The binder covers a patch of beta strands, neighboring loops and a short helix on a halobacterial output domain-containing protein from Natrialbaceae. This surface is rich in aspartate and glutamate, with tyrosines among them.

Target sequence: MPMETYRLEIRETEEPGIDADVYDSDDTVAESTYVSYDDYDLEPPSSNSSDGQQSYAEEVTADVTTIDLQYERDDAGFVFRLLGDRDELASVRIDAEE

Starting binder, a helical miniprotein of 68 residues: NALRRPRPVSYERMVRFVRRKAPRFGASPEQADELIRLIEANPGRYSYSYSELHKLIRRFVREIRRAA

Predicted starting complex, target first:
């Protein structure tokens, strides 16, 4: 395959939580995951009264065979990493208060 | 530790969540509805959080795709 553009989209949801999706160049979902604020005892962004209020996107073009999406929690929130052939292609941080 | 989970997801919220997330793993709407019915059929395991539902959805859709 030639170079392909992937798009990592992160958005907060009403459950509450975070959707993380990776789209390929055909707008097909290549990977998806979900983070629940309730599972981490995090406060929902209640002062954020808008639907889909926190939303982020990153695009990267790469010649890779395998796509993966991982996340990790730290003291400041979550980091979502788009991996291609085990290399980090992009990352997005979402701040979340304890 | 009481093993108390953060509030179990209500039926209506579970249905909405499954219908929203299952296509992200490649499920058809019919497969999503089948998953909802399977979840309903497990009365001893009603206390699903959203994270548990997400893992359940991912597992079931992967199993359906592997069997197909």
């Amino acid at each position: 395959m030639p170079m392909e553009t992937y798009r990592l989209e992160i958005r907060e949801t009403e459950e509450p939580g975070i959707d993380a999706d990776v789209y390929d160049s055909d707008d097909t979902v290549a990977e998806s995951t979900y983070v629940s604020y309730d599972d981490y005892d995090l406060e929902p962004p209640s002062s954020n009264s808008s639907d889909g209020q926190q939303s982020y996107a990153e695009e990267v073009t790469a010649d890779v065979t395998t796509i993966d999406l991982q996340y990790e929690r730290d003291d400041a929130g979550f980091v979502f990493r788009l991996l291609g052939d085990r290399d980090e292609l992009a990352s997005v941080r979402i701040d979340a208060e304890e | 530790n009481a093993l108390r989970r953060p509030r179990p997801v209500s039926y209506e919220r579970m249905v909405r969540f499954v219908r929203r997330k299952a296509p992200r793993f490649g499920a058809s709407p019919e497969q999503a509805d089948e998953l909802i019915r399977l979840i309903e059929a497990n009365p001893g395991r009603y206390s699903y959080s959203y994270s548990e539902l997400h893992k359940l959805i991912r597992r079931f859709v992967r199993e359906i795709r592997r069997a197909a």

At the outset, the binder's Arg20, Lys21 and Arg24 form salt bridges with the target's Glu15, Asp19 and Asp21, while its Phe17 and Tyr50 rest against the target's Glu15 and Tyr34. Every structure and outcome here is computed from models of the interface, not measured. Each round makes mutations in the template, the best design so far, and is judged against it.

## Round 1: positions 6 and 54

The binder's Pro6, in the N-terminal loop, changes to Asn, and His54, in helix 3, to Gln. Only the histidine has steady partners, the target's Thr33 and Tyr34. Predicted binding is about the same, so the template stays. The variant cannot be placed reliably, leaving its contacts unknown.

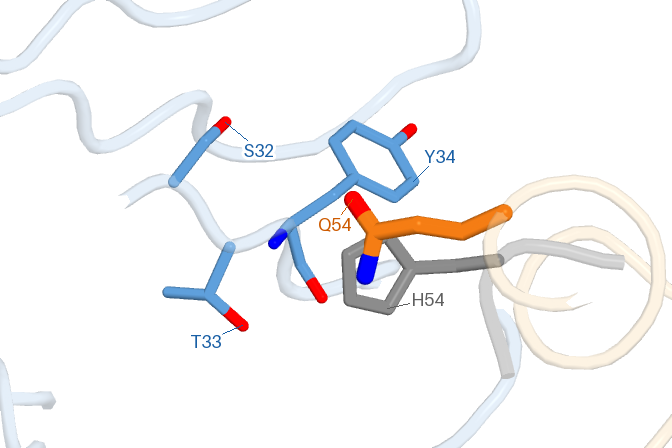
His54 to Gln beside the target's Ser32, Thr33 and Tyr34, with the old side chain gray, the new one orange and target residues blue. Dashes in these pictures mark polar contacts in a single prediction; only those that persist from model to model count as bonds in the text.

## Round 2: positions 20 and 25

Helix 1 takes Arg20 to Glu and Phe25 to Ser. The arginine pairs with the target's Glu15 and Asp19, and the phenylalanine grazes its Ser32. The mutations are predicted to weaken binding and are dropped. No dependable pose emerges, but repulsion between Glu20 and those acids is a plausible cause, as is the missing ring.

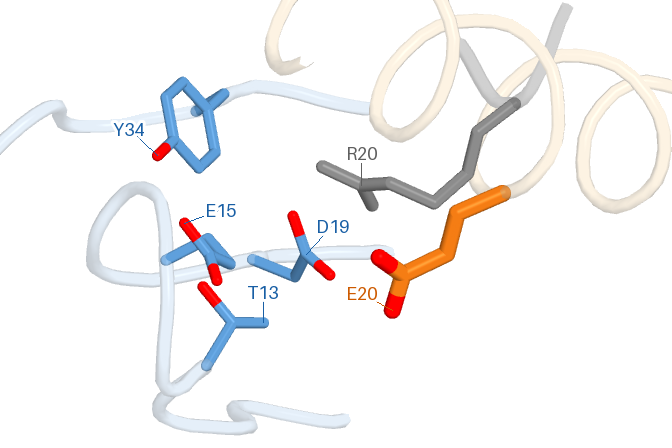
Arg20 to Glu, with the target's Thr13, Glu15, Asp19 and Tyr34.

## Round 3: positions 2 and 3

Next come Ala2 to Pro and Leu3 to Pro, at loop positions with no lasting hold on the target. By the model, this variant is more likely to bind, and it becomes the template. Pro3 brushes the target's Asp39 and Tyr40, and the binder's Arg58 gains a hydrogen bond to the backbone of the target's Ser32. Prolines restrict backbone motion, so the pair may steady the loop.

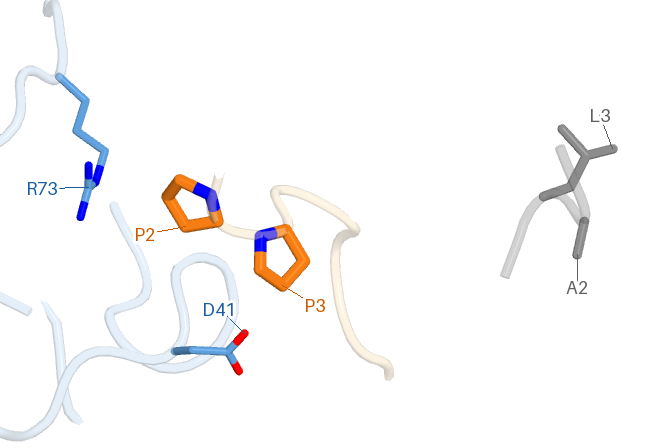
Leu3 to Pro and Ala2 to Pro, with the target's Asp41 and Arg73 and the old binder laid onto the new pose.

## Round 4: positions 6 and 48

The mutations are Pro6 to Gln and Tyr48 to Leu, both in loops. Pro6 lightly touches the target's Asp39, and Tyr48 has no steady partner. Together they are predicted to stabilize the complex and are carried forward. Gln6 touches Asp39 just as lightly and Leu48 gains no partner, so the contacts do not explain the improvement.

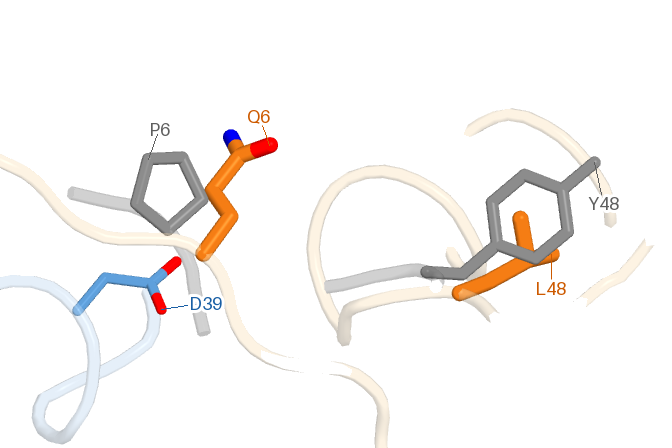
Pro6 to Gln and Tyr48 to Leu, with the target's Asp39.

## Round 5: positions 20 and 58

This round tries Arg20 to Lys and Arg58 to Lys. Arg20 lies against the target's Thr13 and bridges Glu15 and Asp19, while Arg58, in helix 3, pairs with its Glu31. Predicted binding weakens sharply, and both arginines stay. Lys58 keeps its salt bridge and bonds to the Ser32 backbone, but Lys20 holds only Glu15. Arginine's broad, forked tip probably spans two acids better than lysine's single amine, though neither mutation is tested alone.

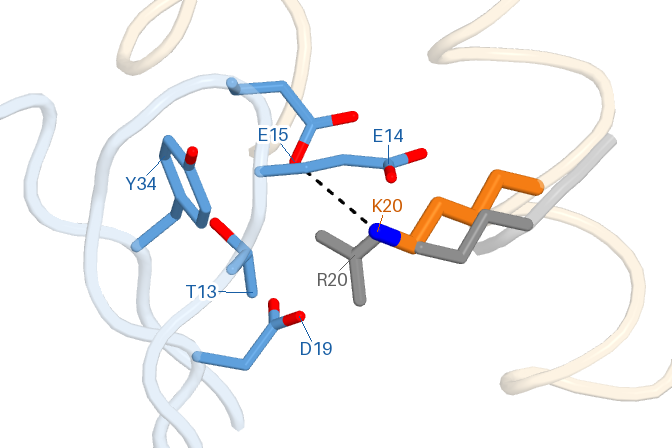
Arg20 to Lys, with the target's Thr13, Glu15, Asp19 and Tyr34.

## Round 6: positions 20 and 24

Arg20 to Glu returns, alongside Arg24 to Glu. Arg20 still bridges the target's Glu15 and Asp19. Arg24 pairs with Glu9, Asp19 and Asp21 and hydrogen-bonds to Tyr23, despite the like charge of the target's Arg11 nearby. The model finds the variant far less likely to bind, and it is discarded. Its pose is uncertain, but two new negative charges facing an acidic cluster would be expected to repel it.

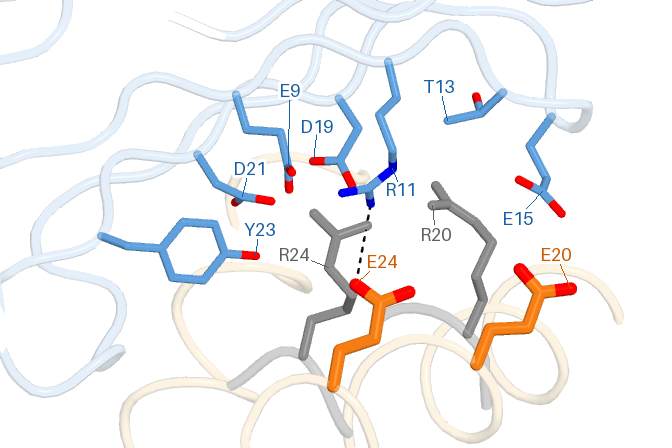
Arg24 to Glu and Arg20 to Glu, with target residues including Glu9, Glu15, Asp19 and Asp21.

## Round 7: positions 1 and 5

The N-terminal loop takes Asn1 to Pro and Arg5 to His. Asn1 leans on the target's Arg73 and bonds to its backbone. Arg5 makes a backbone hydrogen bond with Asp39 and a salt bridge with Asp41. The pair is predicted to destabilize the complex greatly and is not kept. The model settles on no pose. Histidine, shorter and mostly uncharged, may fail to hold Asp41, and proline lacks asparagine's polar side chain.

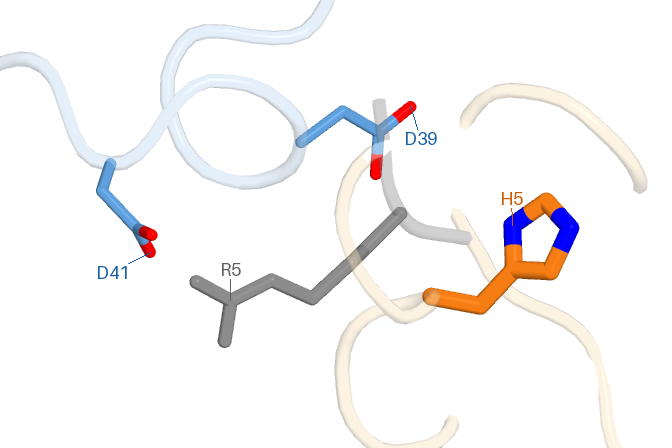
Arg5 to His, with the target's Asp39 and Asp41.

## Round 8: positions 13 and 25

In helix 1, Arg13 changes to Asn and Phe25 to Tyr. Arg13 hydrogen-bonds to the backbone of the target's Glu15, and Phe25 sits against Val29 and Ser32. A large loss of binding is predicted, so the template stands. Without a trustworthy pose, the cause remains unclear.

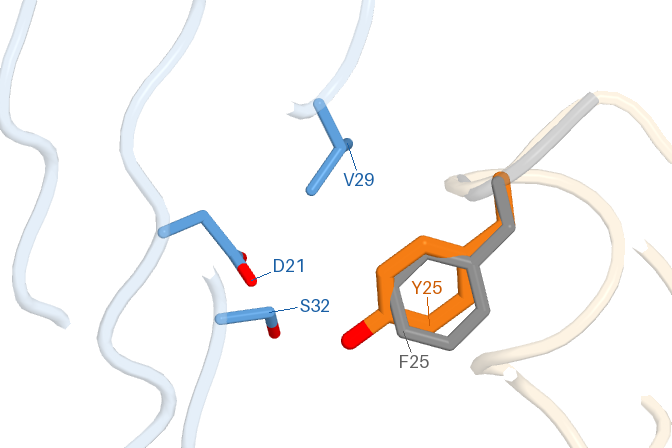
Phe25 to Tyr, with the target's Asp21, Val29 and Ser32 and the variant laid onto the earlier design's pose.

## Round 9: positions 54 and 58

Helix 3 takes His54 to Asn and Arg58 to Val. His54 hydrogen-bonds to the target's Ser32 and lies along Ser32, Thr33 and Tyr34, while Arg58 pairs with Glu31. The mutations are predicted to strengthen binding greatly, and the variant becomes the template.

Asn54 keeps the Ser32 bond and the Tyr34 contact, whereas Val58 gives up the salt bridge and only skims Val29 and Ser32. Elsewhere, the binder's Asn1, Arg24 and Phe25 gain contacts with the target's Glu72, Tyr23 and Asp21, respectively. Two smaller side chains may let the whole binder settle more snugly, though their shares cannot be separated.

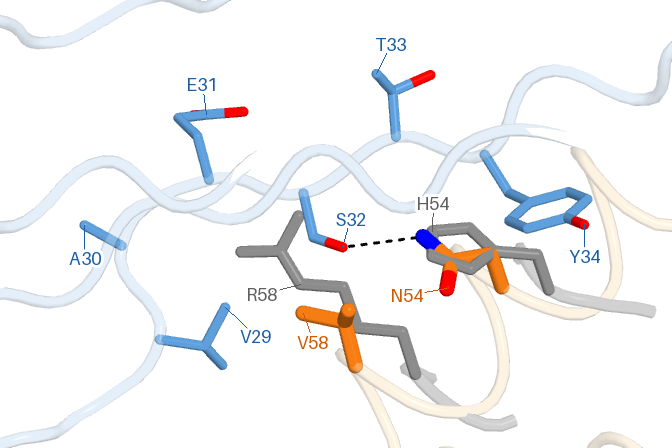
His54 to Asn and Arg58 to Val, with the target's Val29 through Tyr34.

## Round 10: positions 38 and 55

Leu38 to Arg, in helix 2, comes with Lys55 to Glu, in helix 3. Neither old residue steadily touches the target. Predicted binding hardly moves, and neither mutation is kept. The new side chains also lack partners, which likely explains the tolerance. The salt bridge to the target's Asp41 passes from the binder's Arg5 to Arg4.

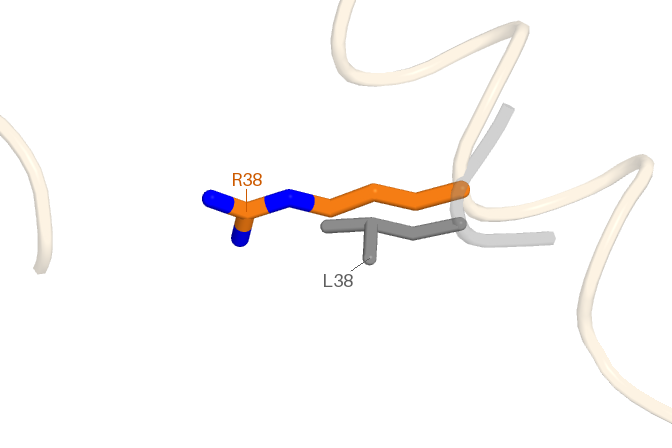
Leu38 to Arg, with no target residue close enough to draw.

## Round 11: positions 38 and 64

Leu38 to Arg is now paired with Ile64 to Val, in helix 3, again at positions without target partners. The variant is about as likely to bind, by the model, and the template remains. Neither replacement engages the target, suggesting that added positive charge does little unless it reaches an acid.

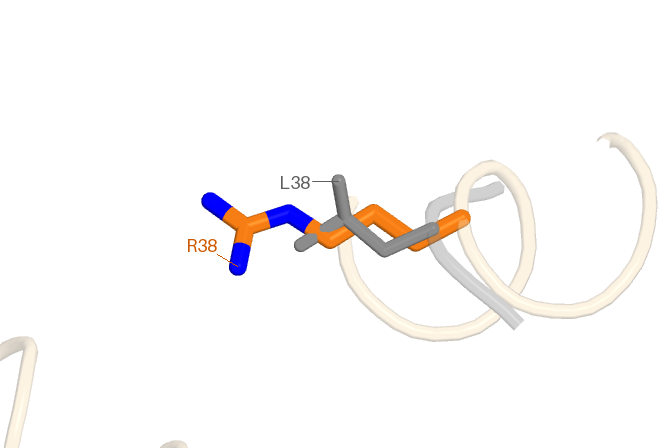
Leu38 to Arg, with no target residue within drawing range.

## Round 12: positions 13 and 55

This round combines Arg13 to Glu with Lys55 to Glu. Arg13 now pairs with the target's Asp38, while Lys55 has no partner. The predicted stability of the complex is similar, and the template is retained. Neither glutamate holds the target, and the binder's Asn1 loses some contacts. However, the binder's Arg7 takes over the Asp38 salt bridge, perhaps compensating.

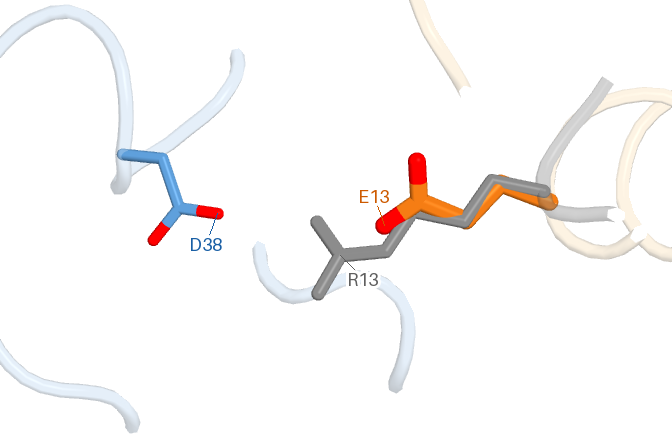
Arg13 to Glu, with the target's Asp38.

## Round 13: positions 7 and 25

Arg7 to Asn accompanies Phe25 to Tyr. The loop's Arg7 hydrogen-bonds with the target's Asp38 and Asp39 and pairs with Asp41. Phe25 covers Asp21, Tyr23, Val29 and Ser32. The model sees little difference in binding, so the template stays. Asn7 keeps only the backbone bond to Asp39, while Tyr25 retains most of the packing and adds hydrogen bonds to Asp21 and Ser32. Gains and losses may cancel, and tyrosine alone seems an unlikely explanation for round 8.

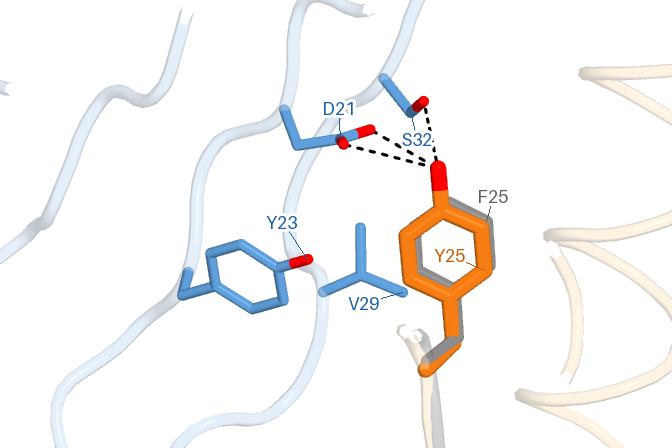
Phe25 to Tyr, with the target's Asp21, Tyr23, Val29 and Ser32.

## Round 14: positions 3 and 6

The loop takes Pro3 to Leu and Gln6 to Met. Pro3 rests on the target's Asp39 and Tyr40, and Gln6 grazes Asp39. Binding is predicted to stay level, and the mutations are set aside. Met6 still grazes Asp39, but Leu3 has no steady contact and the binder's Asn1 lets go of Tyr40 and Glu72. These contacts appear dispensable in this template.

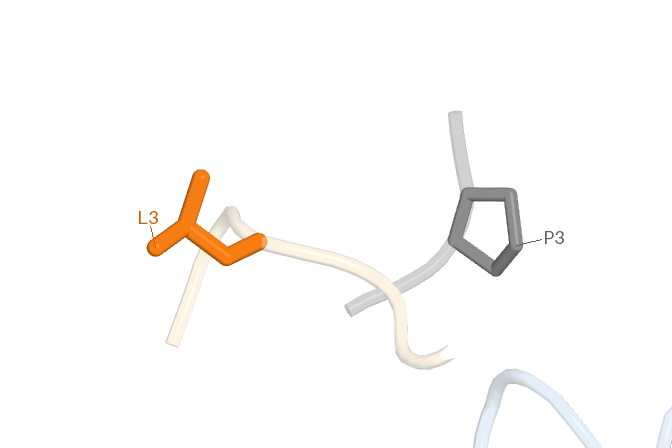
Pro3 to Leu, with the old binder laid onto the new pose and no target residue close enough to draw.

## Round 15: positions 7 and 17

Here the mutations are Arg7 to Gly and Phe17 to Tyr. Arg7 engages the target's Asp38, Asp39 and Asp41, and Phe17, in helix 1, lies on Glu15 and Tyr34. The complex is predicted to be much less stable, and the variant is dropped. Gly7 holds nothing, the binder's Asn1 and Pro3 lose contacts, and Tyr17 keeps only Tyr34. Since Asn7 was tolerated, the lost charge is probably not the whole cause. Glycine may loosen the loop, or the added hydroxyl may fit poorly near Glu15.

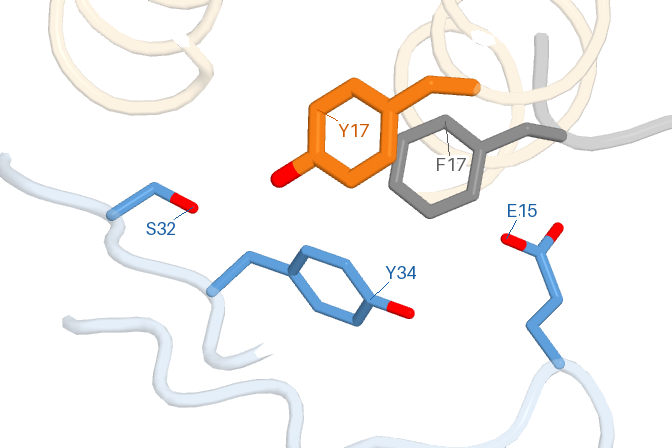
Phe17 to Tyr, with the target's Glu15, Ser32 and Tyr34.

## Round 16: positions 1 and 54

Asn1 changes to Ile and Asn54 to Tyr. Asn1 hydrogen-bonds with the target's Tyr40 and Tyr71 and touches Glu72, while Asn54 bonds to Ser32 and touches Tyr34. By the model, binding becomes far less likely, so both asparagines stay. Ile1 shifts to the target's Arg73 and Asp74. Tyr54 trades Ser32 for a bond to Asp21 and lies against Asp19, Thr33 and Tyr34. The binder's Arg13 loses Asp38 and its Arg20 leaves Thr13, hinting that the bulky ring or the moved terminus disturbs the overall fit.

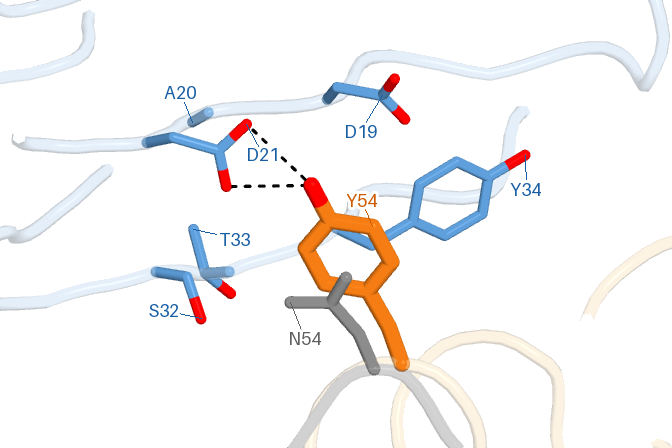
Asn54 to Tyr, with target residues including Asp19, Asp21, Ser32 and Tyr34.

## Round 17: positions 6 and 59

Gln6 to Leu is paired with Arg59 to Asp, in helix 3. Gln6 brushes the target's Asp39, and Arg59 has no steady partner. Predicted binding is essentially unchanged, and the template holds. Leu6 makes the same light contact and Asp59 none, so these side chains seem to matter little. The binder's Arg4 comes to rest on the target's Tyr40 as Asn1 releases Tyr40 and Glu72.

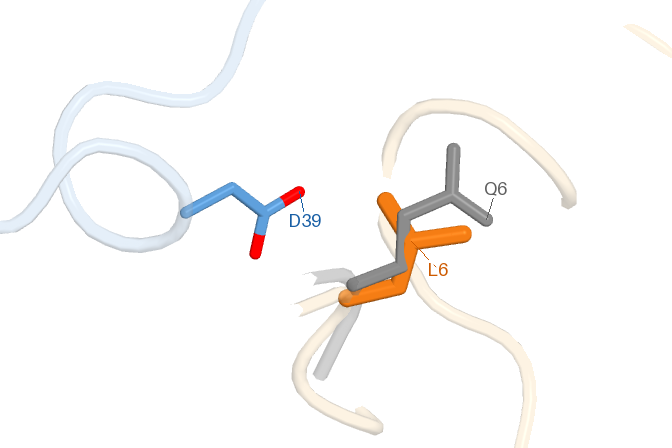
Gln6 to Leu, with the target's Asp39.

## What the target asks of a binder

The best design comes from round 9 and carries Ala2 to Pro, Leu3 to Pro, Pro6 to Gln, Tyr48 to Leu, His54 to Asn and Arg58 to Val. It is predicted to bind far more strongly than the starting binder, with a confidently modelled interface.

Final sequence: NPPRRQRPVSYERMVRFVRRKAPRFGASPEQADELIRLIEANPGRYSLSYSELNKLIVRFVREIRRAA

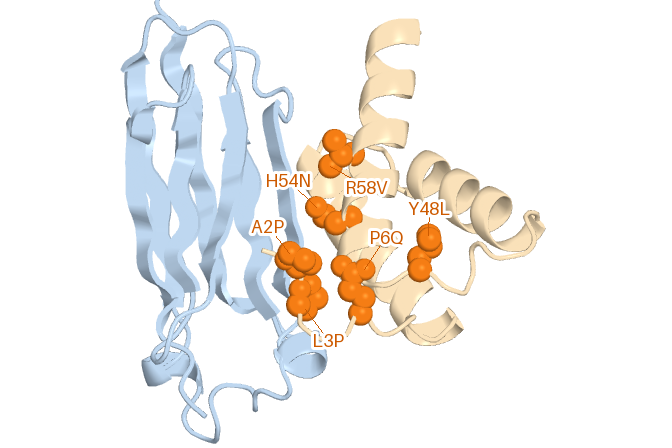
The final complex, with the target pale blue, the binder pale orange and side chains that differ from the start as orange spheres.

The predictions favor a positive face on helix 1, with Arg20, Lys21 and Arg24 meeting the target's Glu9, Glu15, Asp19 and Asp21. Aromatic rings flank it: the binder's Phe17 and Tyr50 on the target's Glu15 and Tyr34, and Phe25, or a tyrosine, over Tyr23 and Val29. On helix 3 they favor compact, polar Asn54 at the target's Ser32, together with small Val58. Farther along, the binder's Arg62 and Arg65 hydrogen-bond to the target's Thr28 to Ala30 stretch, though neither is tested. The N-terminal loop lays Asn1, Arg5 and Arg7 along the target's Asp38 to Asp41 and Tyr71, and tolerates some shuffling of contacts.

The models argue against acids at binder positions 20 and 24, and even lysine at 20 is suspect. Tyrosine at 17 or 54, glycine at 7, histidine at 5 and proline or isoleucine at 1 also appear only in variants predicted to bind much more weakly. Because every mutation comes paired with another, these cautions apply most firmly to the combinations tried.